# Substitutions in a nanobody against a bacterial DUF4258 protein

Our target is a bacterial DUF4258 domain-containing protein.

Target sequence: MKTTGYFENQVLPKRSYLKRDWCERVRKNPETRAVQENGRISFWGWVPEFAEAGPQFKGRGRYLRVITEPDGETIHNAYPDRDYAKERGNE

Starting nanobody, numbered sequentially rather than by an antibody scheme: QWQLVESGGGLVQAGGSLRLSCTASGFTFSSNDMGWYRQTAGNEREWVAFILKNGSAYYADSVKGRFTISRDNAKNTVYLQMNSLKPEDTAVYYCAALDFRSYDESWGQGTPVTVSS

Backbone model:
Amino acid sequence: MKTTGYFENQVLPKRSYLKRDWCERVRKNPETRAVQENGRISFWGWVPEFAEAGPQFKGRGRYLRVITEPDGETIHNAYPDRDYAKERGNE
Amino acid sequence: QWQLVESGGGLVQAGGSLRLSCTASGFTFSSNDMGWYRQTAGNEREWVAFILKNGSAYYADSVKGRFTISRDNAKNTVYLQMNSLKPEDTAVYYCAALDFRSYDESWGQGTPVTVSS
Repeated sequence: MKTTGYFENQVLPKRSYLKRDWCERVRKNPETRAVQENGRISFWGWVPEFAEAGPQFKGRGRYLRVITEPDGETIHNAYPDRDYAKERGNE
Repeated sequence: QWQLVESGGGLVQAGGSLRLSCTASGFTFSSNDMGWYRQTAGNEREWVAFILKNGSAYYADSVKGRFTISRDNAKNTVYLQMNSLKPEDTAVYYCAALDFRSYDESWGQGTPVTVSS
């Protein structure tokens, strides 16, 4: 699994509930994939494990957005994406 | 940038009580869920108690009935009342602010708590 310094030093520390395996799973098997204007690539996928990742997730899974560099492999960012969930009617 | 400052830690005998405080600055406190975590050497940080921006409180099973989280939005402060303390409660306690939209975490410096037998 390839990652940027931003992912290692900024993203993971402020989102301690994230698991590397979740990010790699979503990258490999996304429900939706899109190329951003800056050339980075977004991958979305459902992560049921958020249900047990803390009480802030209210016993429910979340859609995880994983963003890579243009190579589609080097993970740069990841976060639970409420806007994607809302657009699909899943909150 | 958010700043979170914990206080109230210290040394206490088993069965005793401590009250931890965490004061926030540099953001809108009332818009955030707040939490307490703890960490022992060589282990991952574990959540202890959460209080949502609407006041609903949640607790880890290991502390239910002994710990109470509360918030005072006027003072930008979250509290953890720890009663019936046990040696296994010994840890560094961290306050965290949780953005309810992004789920980003902001952390305090930690306050050590030692419970002697």

Every structure and change in binding here is a computed prediction, not a measurement.

## CDR3 and the target surface around Tyr17

We begin in the binder's CDR3 with E105N, which is predicted to diminish binding sharply. In the parent sequence, meaning the best design so far, Glu105 lies along the target loop from Lys14 to Tyr17. Its backbone hydrogen-bonds to that of Lys14, and it also hydrogen-bonds to Ser16. Asparagine is shorter and uncharged, so reach or charge may be what is missing, but the variant has no reliable modelled pose to inspect.

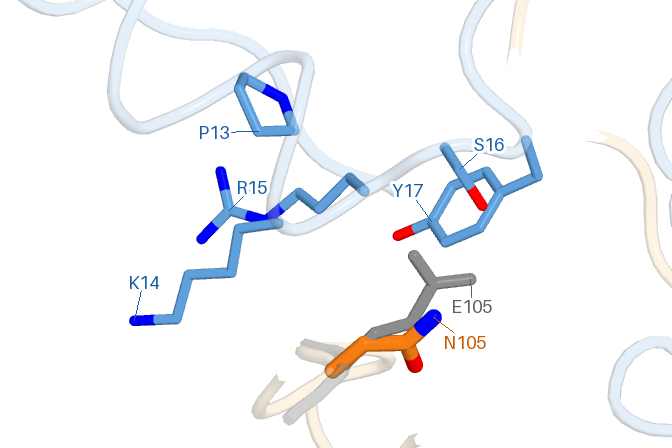
E105N is shown with the old side chain in gray, the new one in orange, and target residues Pro13 to Tyr17 in blue. Each close-up shows one of several predicted models, with close polar atoms joined by dashes; a bond that most other predictions lack is treated as absent in the text.

Next comes F50N+Y103M, one substitution in CDR2 and one in CDR3. This pair is also predicted to diminish binding greatly. The binder's Phe50 ordinarily rests on the target's Pro55 and Gln56. Its Tyr103 sits among the target's Tyr17, Gln56, Phe57, Pro80 and Arg82, with a hydrogen bond to Arg62. With both rings gone, the nanobody cannot be placed with confidence, and we cannot divide the loss between them.

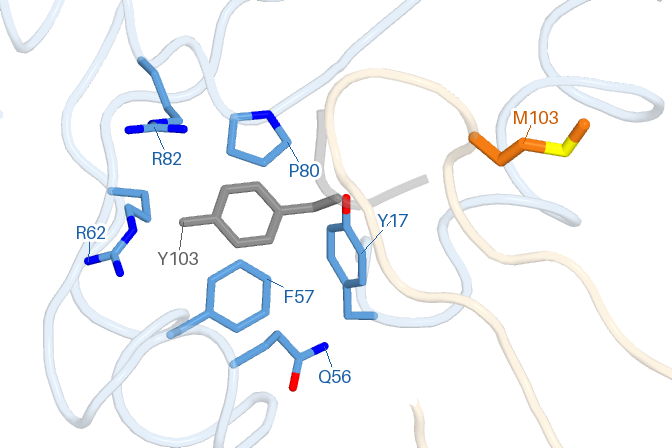
Y103M is laid onto the parent's pose, among target residues including Tyr17, Phe57, Arg62 and Pro80.

With E105A, predicted binding is again severely diminished. Alanine's methyl group can neither hydrogen-bond to the target's Ser16 nor complement the positive charge of Lys14 and Arg15 beside it. No dependable complex emerges, which suggests that the backbone at this position cannot hold the loop without help from the side chain.

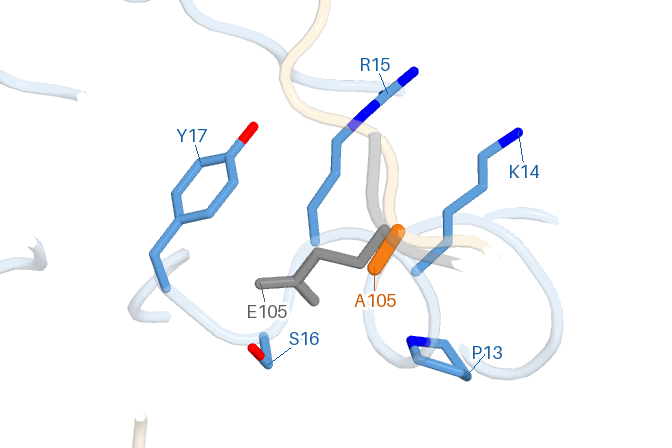
E105A appears beside the target stretch from Pro13 to Tyr17.

What about Y103I? It is predicted to diminish binding steeply, and the pose becomes uncertain. Isoleucine is hydrophobic, but it branches close to the backbone and has no flat face to offer the target's Tyr17, Phe57 and Pro80. We can infer that this site depends on shape as well as hydrophobicity. The starting design remains our parent sequence.

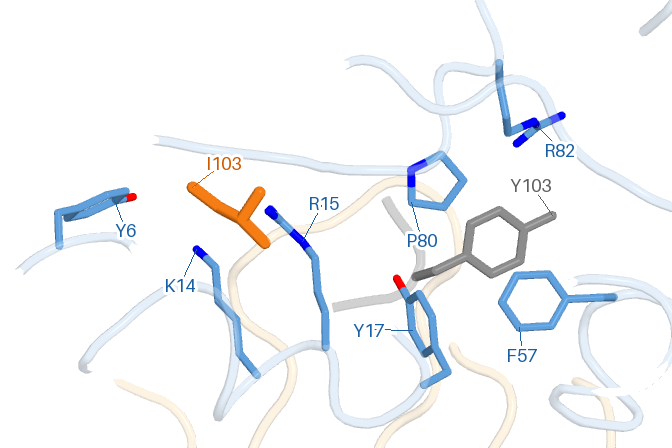
Y103I is superimposed on the parent's pose, with target residues including Tyr17, Phe57, Pro80 and Arg82.

## The target's Pro55 helix and Arg82

Turning to CDR2, L52Y is predicted to boost binding. The binder's Leu52 has no consistent contact with the target, whereas Tyr52 hydrogen-bonds to the backbone of the target's Pro55, in a helical stretch. The longer, aromatic side chain probably spans a gap that leucine leaves open. We carry L52Y forward.

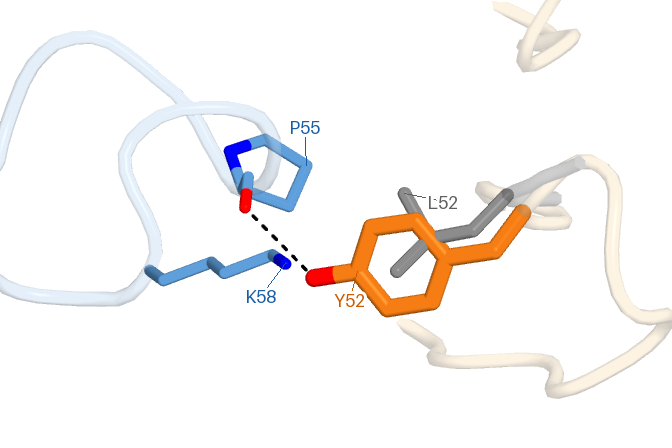
L52Y is shown with the target's Pro55 and Lys58.

Further along CDR2, Y58V is predicted to boost binding by a wide margin. The binder's Tyr58 touches the target's Pro55 in the starting design, but has no steady contact once Tyr52 is present. Val58 does settle against that proline. A compact side chain may fit more easily where the binder already supplies Trp47, Phe50 and Tyr52, although this modest contact hardly explains so large a gain. Y58V joins the parent sequence.

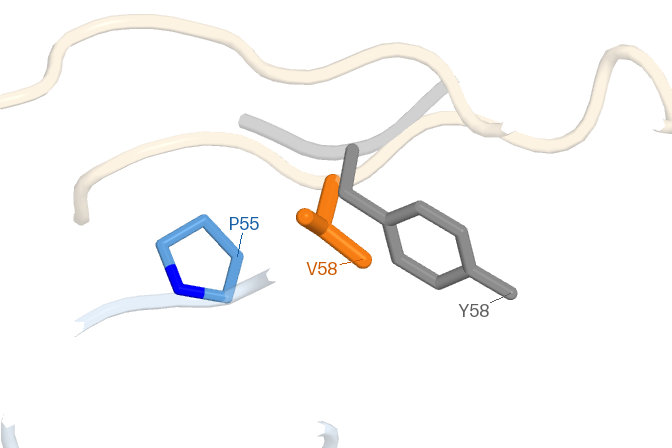
Y58V is seen next to Pro55 of the target.

Now Y52F, which leaves predicted binding essentially unchanged. In the current parent sequence, Tyr52 lies against the target's Pro55 and Lys58 as well as making its hydrogen bond. Phenylalanine gives up the bond and the Lys58 contact, yet stays on the proline. So the ring seems to matter more than the hydroxyl: a hydrogen bond can appear in a structure and contribute little, since its partners could otherwise bond to water. Tyr52 stays.

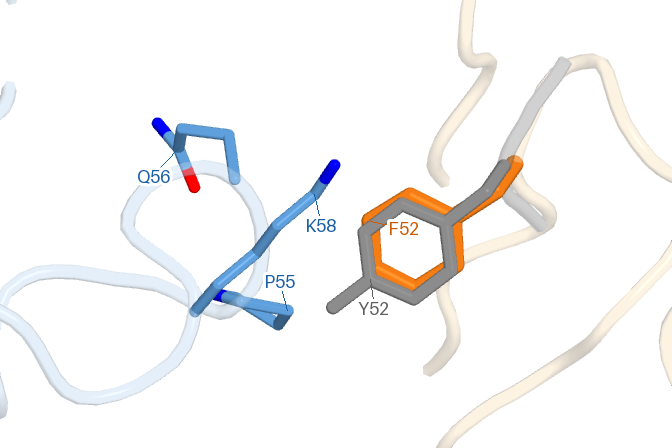
Y52F is drawn with target residues Pro55, Gln56 and Lys58.

Two residues away, F50S is predicted to diminish binding drastically. Small, polar serine replaces the ring that covers the target's Pro55 and Gln56, and no trustworthy pose remains. This time position 50 changes alone, so we have direct evidence that the modelled interface depends on it, probably for its broad nonpolar surface.

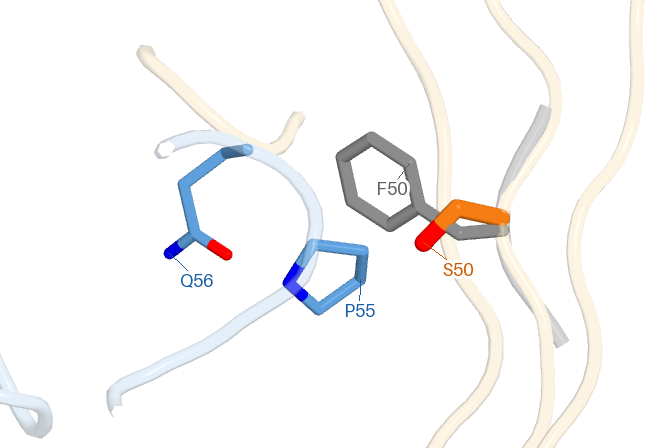
F50S is laid onto the parent's pose beside the target's Pro55 and Gln56.

Over in CDR3, F100P makes little difference to predicted binding. The binder's Phe100 hydrogen-bonds to the target's Arg82 through its backbone, and its ring has no steady partner there. Pro100 only grazes that arginine. Apparently neither the ring nor the bond is essential, and the parent sequence stays as it is.

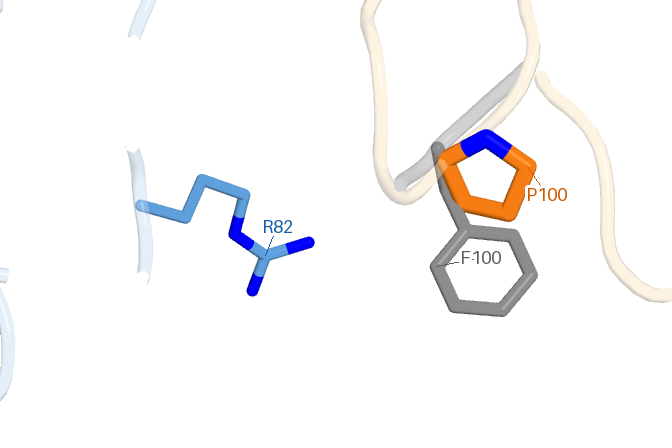
F100P is shown near the target's Arg82.

Back in CDR2, we have F50Q, and predicted binding is heavily diminished. Glutamine is longer than serine, but it too leaves the nanobody without a convincing placement. Added length is evidently not enough. A flexible chain ending in a polar amide is probably a poor replacement for a flat ring against the target's Pro55 and Gln56.

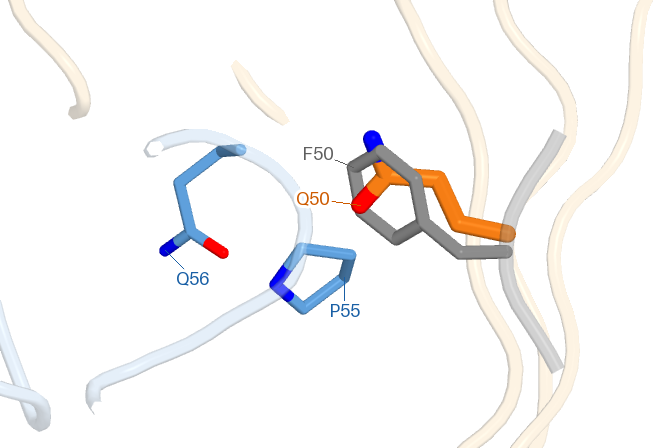
F50Q appears with Pro55 and Gln56 of the target.

The CDR3 substitution L98V is predicted to boost binding. Both leucine and valine rest against the target's Gln56, so the partner is the same. Elsewhere, the binder's Val58 leaves the target's Pro55, and the binder's Tyr103 leaves the target's Arg82. The smaller residue may let CDR3 settle more comfortably, but the contacts do not explain the gain. We keep L98V.

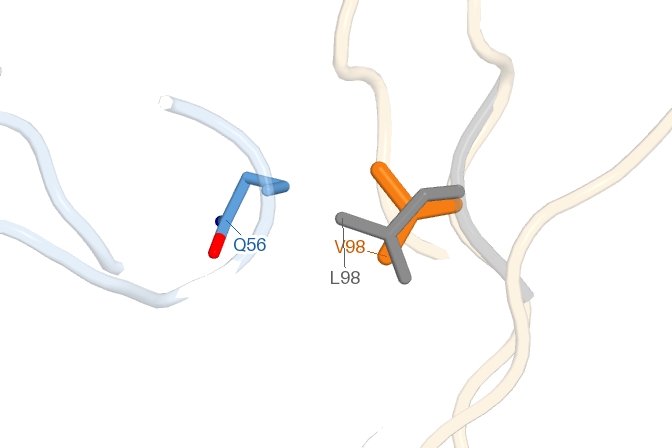
L98V is shown against the target's Gln56.

## The margins of the interface

With A57T, in CDR2, predicted binding holds about level. Neither alanine nor the larger, more polar threonine makes lasting contact with the target. The binder's Tyr103 regains its contact with the target's Arg82, to no evident benefit, and we retain Ala57.

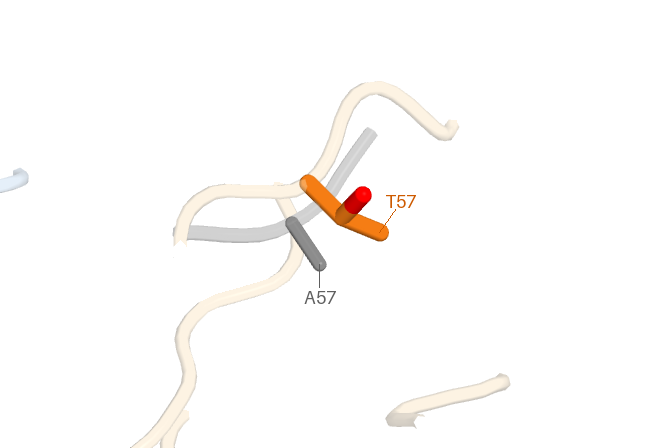
A57T is shown with no target residue close enough to be drawn.

The variant N32Y+F100P alters CDR1 and CDR3 together, and is predicted to boost binding. Binder position 32 has no steady target contact as either asparagine or tyrosine, and position 100 merely brushes the target's Arg82 before and after. The contacts therefore offer no explanation. F100P alone is neutral in an earlier parent sequence, but the background has changed and N32Y has not been tried alone, so the credit goes to the pair. Both are carried forward.

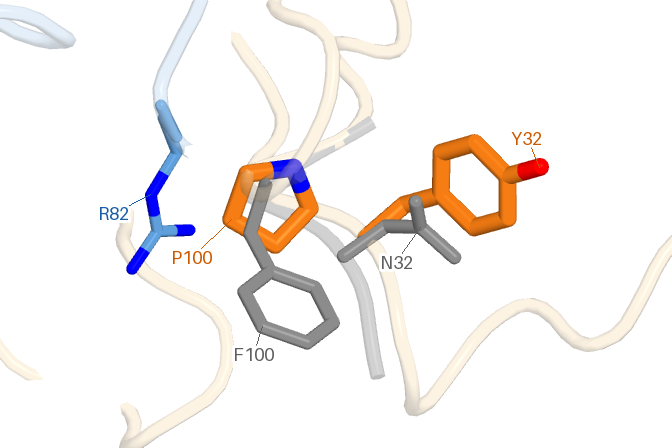
N32Y+F100P is pictured with Arg82 of the target.

## The aromatic contacts and the target's Lys14 loop

Consider S102Y+Y103F, at adjacent positions in CDR3. Together they are predicted to diminish binding. The binder's Ser102 only skims the target's Tyr17 and Pro80, while Tyr102 meets the target's Tyr79 and hydrogen-bonds through its own backbone to Tyr17. The binder's Phe103 keeps the ring's packing partners and adds the target's Arg82, but loses the hydrogen bond to Arg62. A salt bridge between the binder's framework Glu44 and the target's Lys19 also disappears. New contacts in one place can come with losses in another.

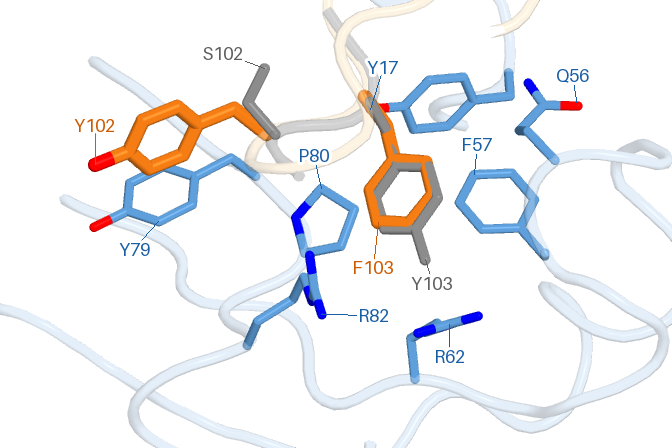
S102Y+Y103F is shown among target residues including Tyr17, Arg62, Tyr79, Pro80 and Arg82.

Take Y103F by itself, and predicted binding is about the same as for the parent sequence. Phenylalanine still nestles among the target's Tyr17, Gln56, Phe57 and Pro80, and its backbone still hydrogen-bonds to Tyr17. It now leans on the target's Arg62 instead of hydrogen-bonding to it. The hydroxyl thus looks dispensable, and the previous loss points to S102Y, alone or in combination. We stay with Tyr103.

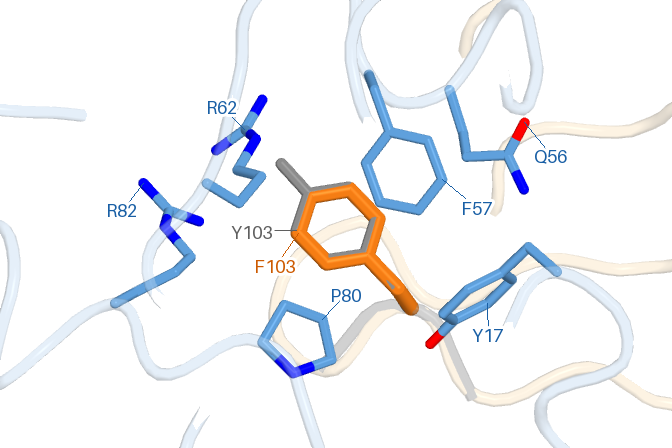
Y103F is drawn with the target's Tyr17, Gln56, Phe57, Arg62, Pro80 and Arg82.

D104E+E105D exchanges two neighbouring CDR3 acids and is predicted to diminish binding. The binder's Asp104 forms salt bridges with the target's Lys14 and Arg15, whereas Glu104 touches both but bridges only to Arg15. The binder's Asp105 preserves the hydrogen bonds but loses glutamate's packing along the target loop. A new contact between the binder's Trp107 and the target's Ser16 does not make up the difference. Net charge is unchanged, so the placement of the acids is the likely issue.

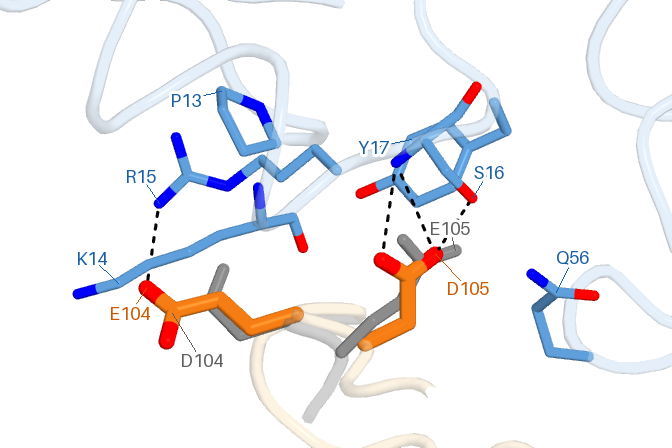
D104E+E105D appears alongside target residues Pro13 to Tyr17 and Gln56.

For Y52F+Y103R, the prediction is greatly diminished binding. The pose shifts, and the binder's Phe52 makes only glancing contact with the target's Pro55, Gln56 and Lys58. The binder's Arg103 still reaches the target's Tyr17, Phe57 and Pro80, but brings a positive charge close to its Arg62 and Arg82. Since Y52F alone is tolerated in an earlier parent sequence, repulsion and the missing ring at 103 are plausible causes, though this variant does not isolate them.

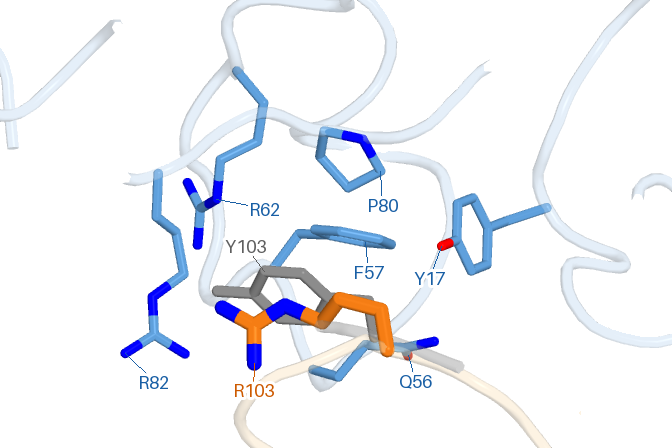
Y103R is shown with target residues including Tyr17, Phe57, Arg62 and Arg82.

We return to F50Q, now in the current parent sequence, and it is once more predicted to diminish binding strongly. Here we do have a pose to examine: the binder's Gln50 touches the target's Pro55 but no longer its Gln56. That fits the idea that the ring covers both helix residues in a way glutamine cannot, even after gains elsewhere.

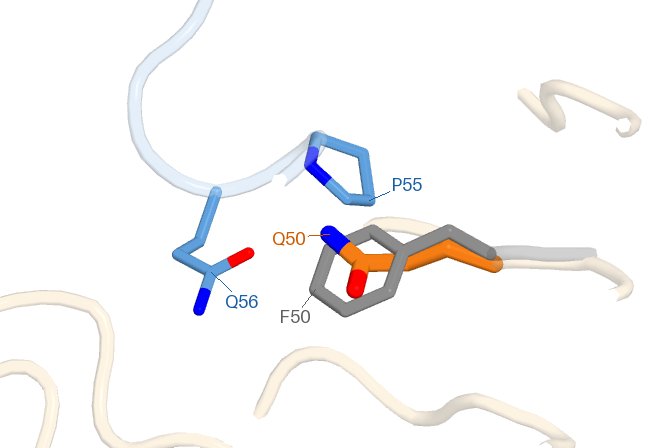
F50Q is viewed beside target residues Pro55 and Gln56.

E105D on its own is predicted to diminish binding. Aspartate keeps the hydrogen bonds to the target's Lys14 and Ser16, but its packing shrinks to Ser16 alone. Next door, the binder's Asp104 loses its salt bridge to the target's Lys14. Removing a single methylene is thus enough to incur a cost without D104E. The loss is milder than those seen with asparagine or alanine in the starting design, suggesting that charge and length both count.

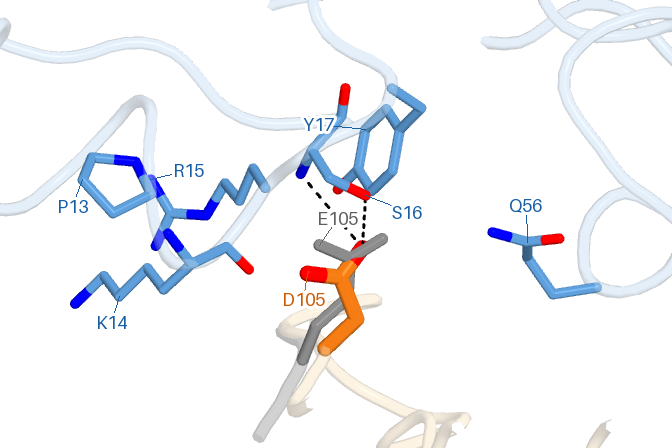
E105D is shown with the target's Pro13 to Tyr17 and Gln56.

## The interface as a whole

The best design of the series carries N32Y+L52Y+Y58V+L98V+F100P. Together these substitutions are predicted to boost binding greatly over the start, and the interface is modelled with confidence.

Final sequence: QWQLVESGGGLVQAGGSLRLSCTASGFTFSSYDMGWYRQTAGNEREWVAFIYKNGSAVYADSVKGRFTISRDNAKNTVYLQMNSLKPEDTAVYYCAAVDPRSYDESWGQGTPVTVSS

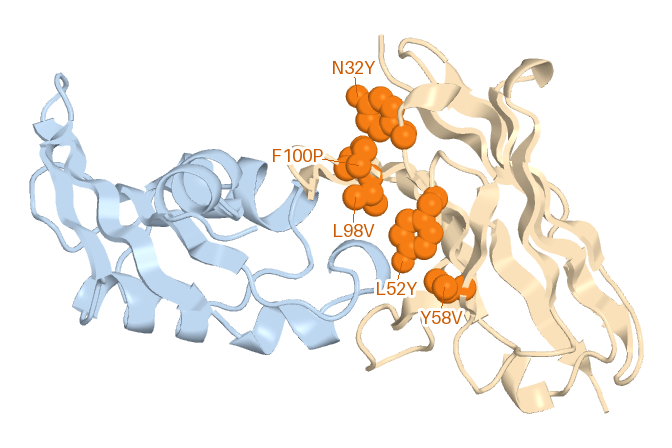
The whole final complex has the target in pale blue and the binder in pale orange, with side chains that differ from the start as orange spheres.

So what does this target want from a binder? Along its loop from Lys14 to Tyr17, the predictions favor acids of particular lengths: aspartate at binder position 104 to pair with the positive charges, and glutamate at 105 to lie along the loop and hydrogen-bond to it. The binder's Glu44 adds a salt bridge to the target's Lys19, though its contribution is untested. Among the target's Tyr17, Phe57 and Pro80, they favor an aromatic ring at binder position 103, either tyrosine or phenylalanine.

Around the target's Pro55 and Gln56, the predictions favor a nonpolar binder surface, with Phe50 beside Trp47, either tyrosine or phenylalanine at 52, and compact valines at 58 and 98, although Val58 ends up without a steady contact. The binder's Tyr32 and Pro100 are favored as a pair, for reasons the contacts do not reveal.

They disfavor a polar replacement at binder position 50, a nonaromatic or positive side chain at 103, a shorter or neutral one at 105, and probably a bulky ring at 102.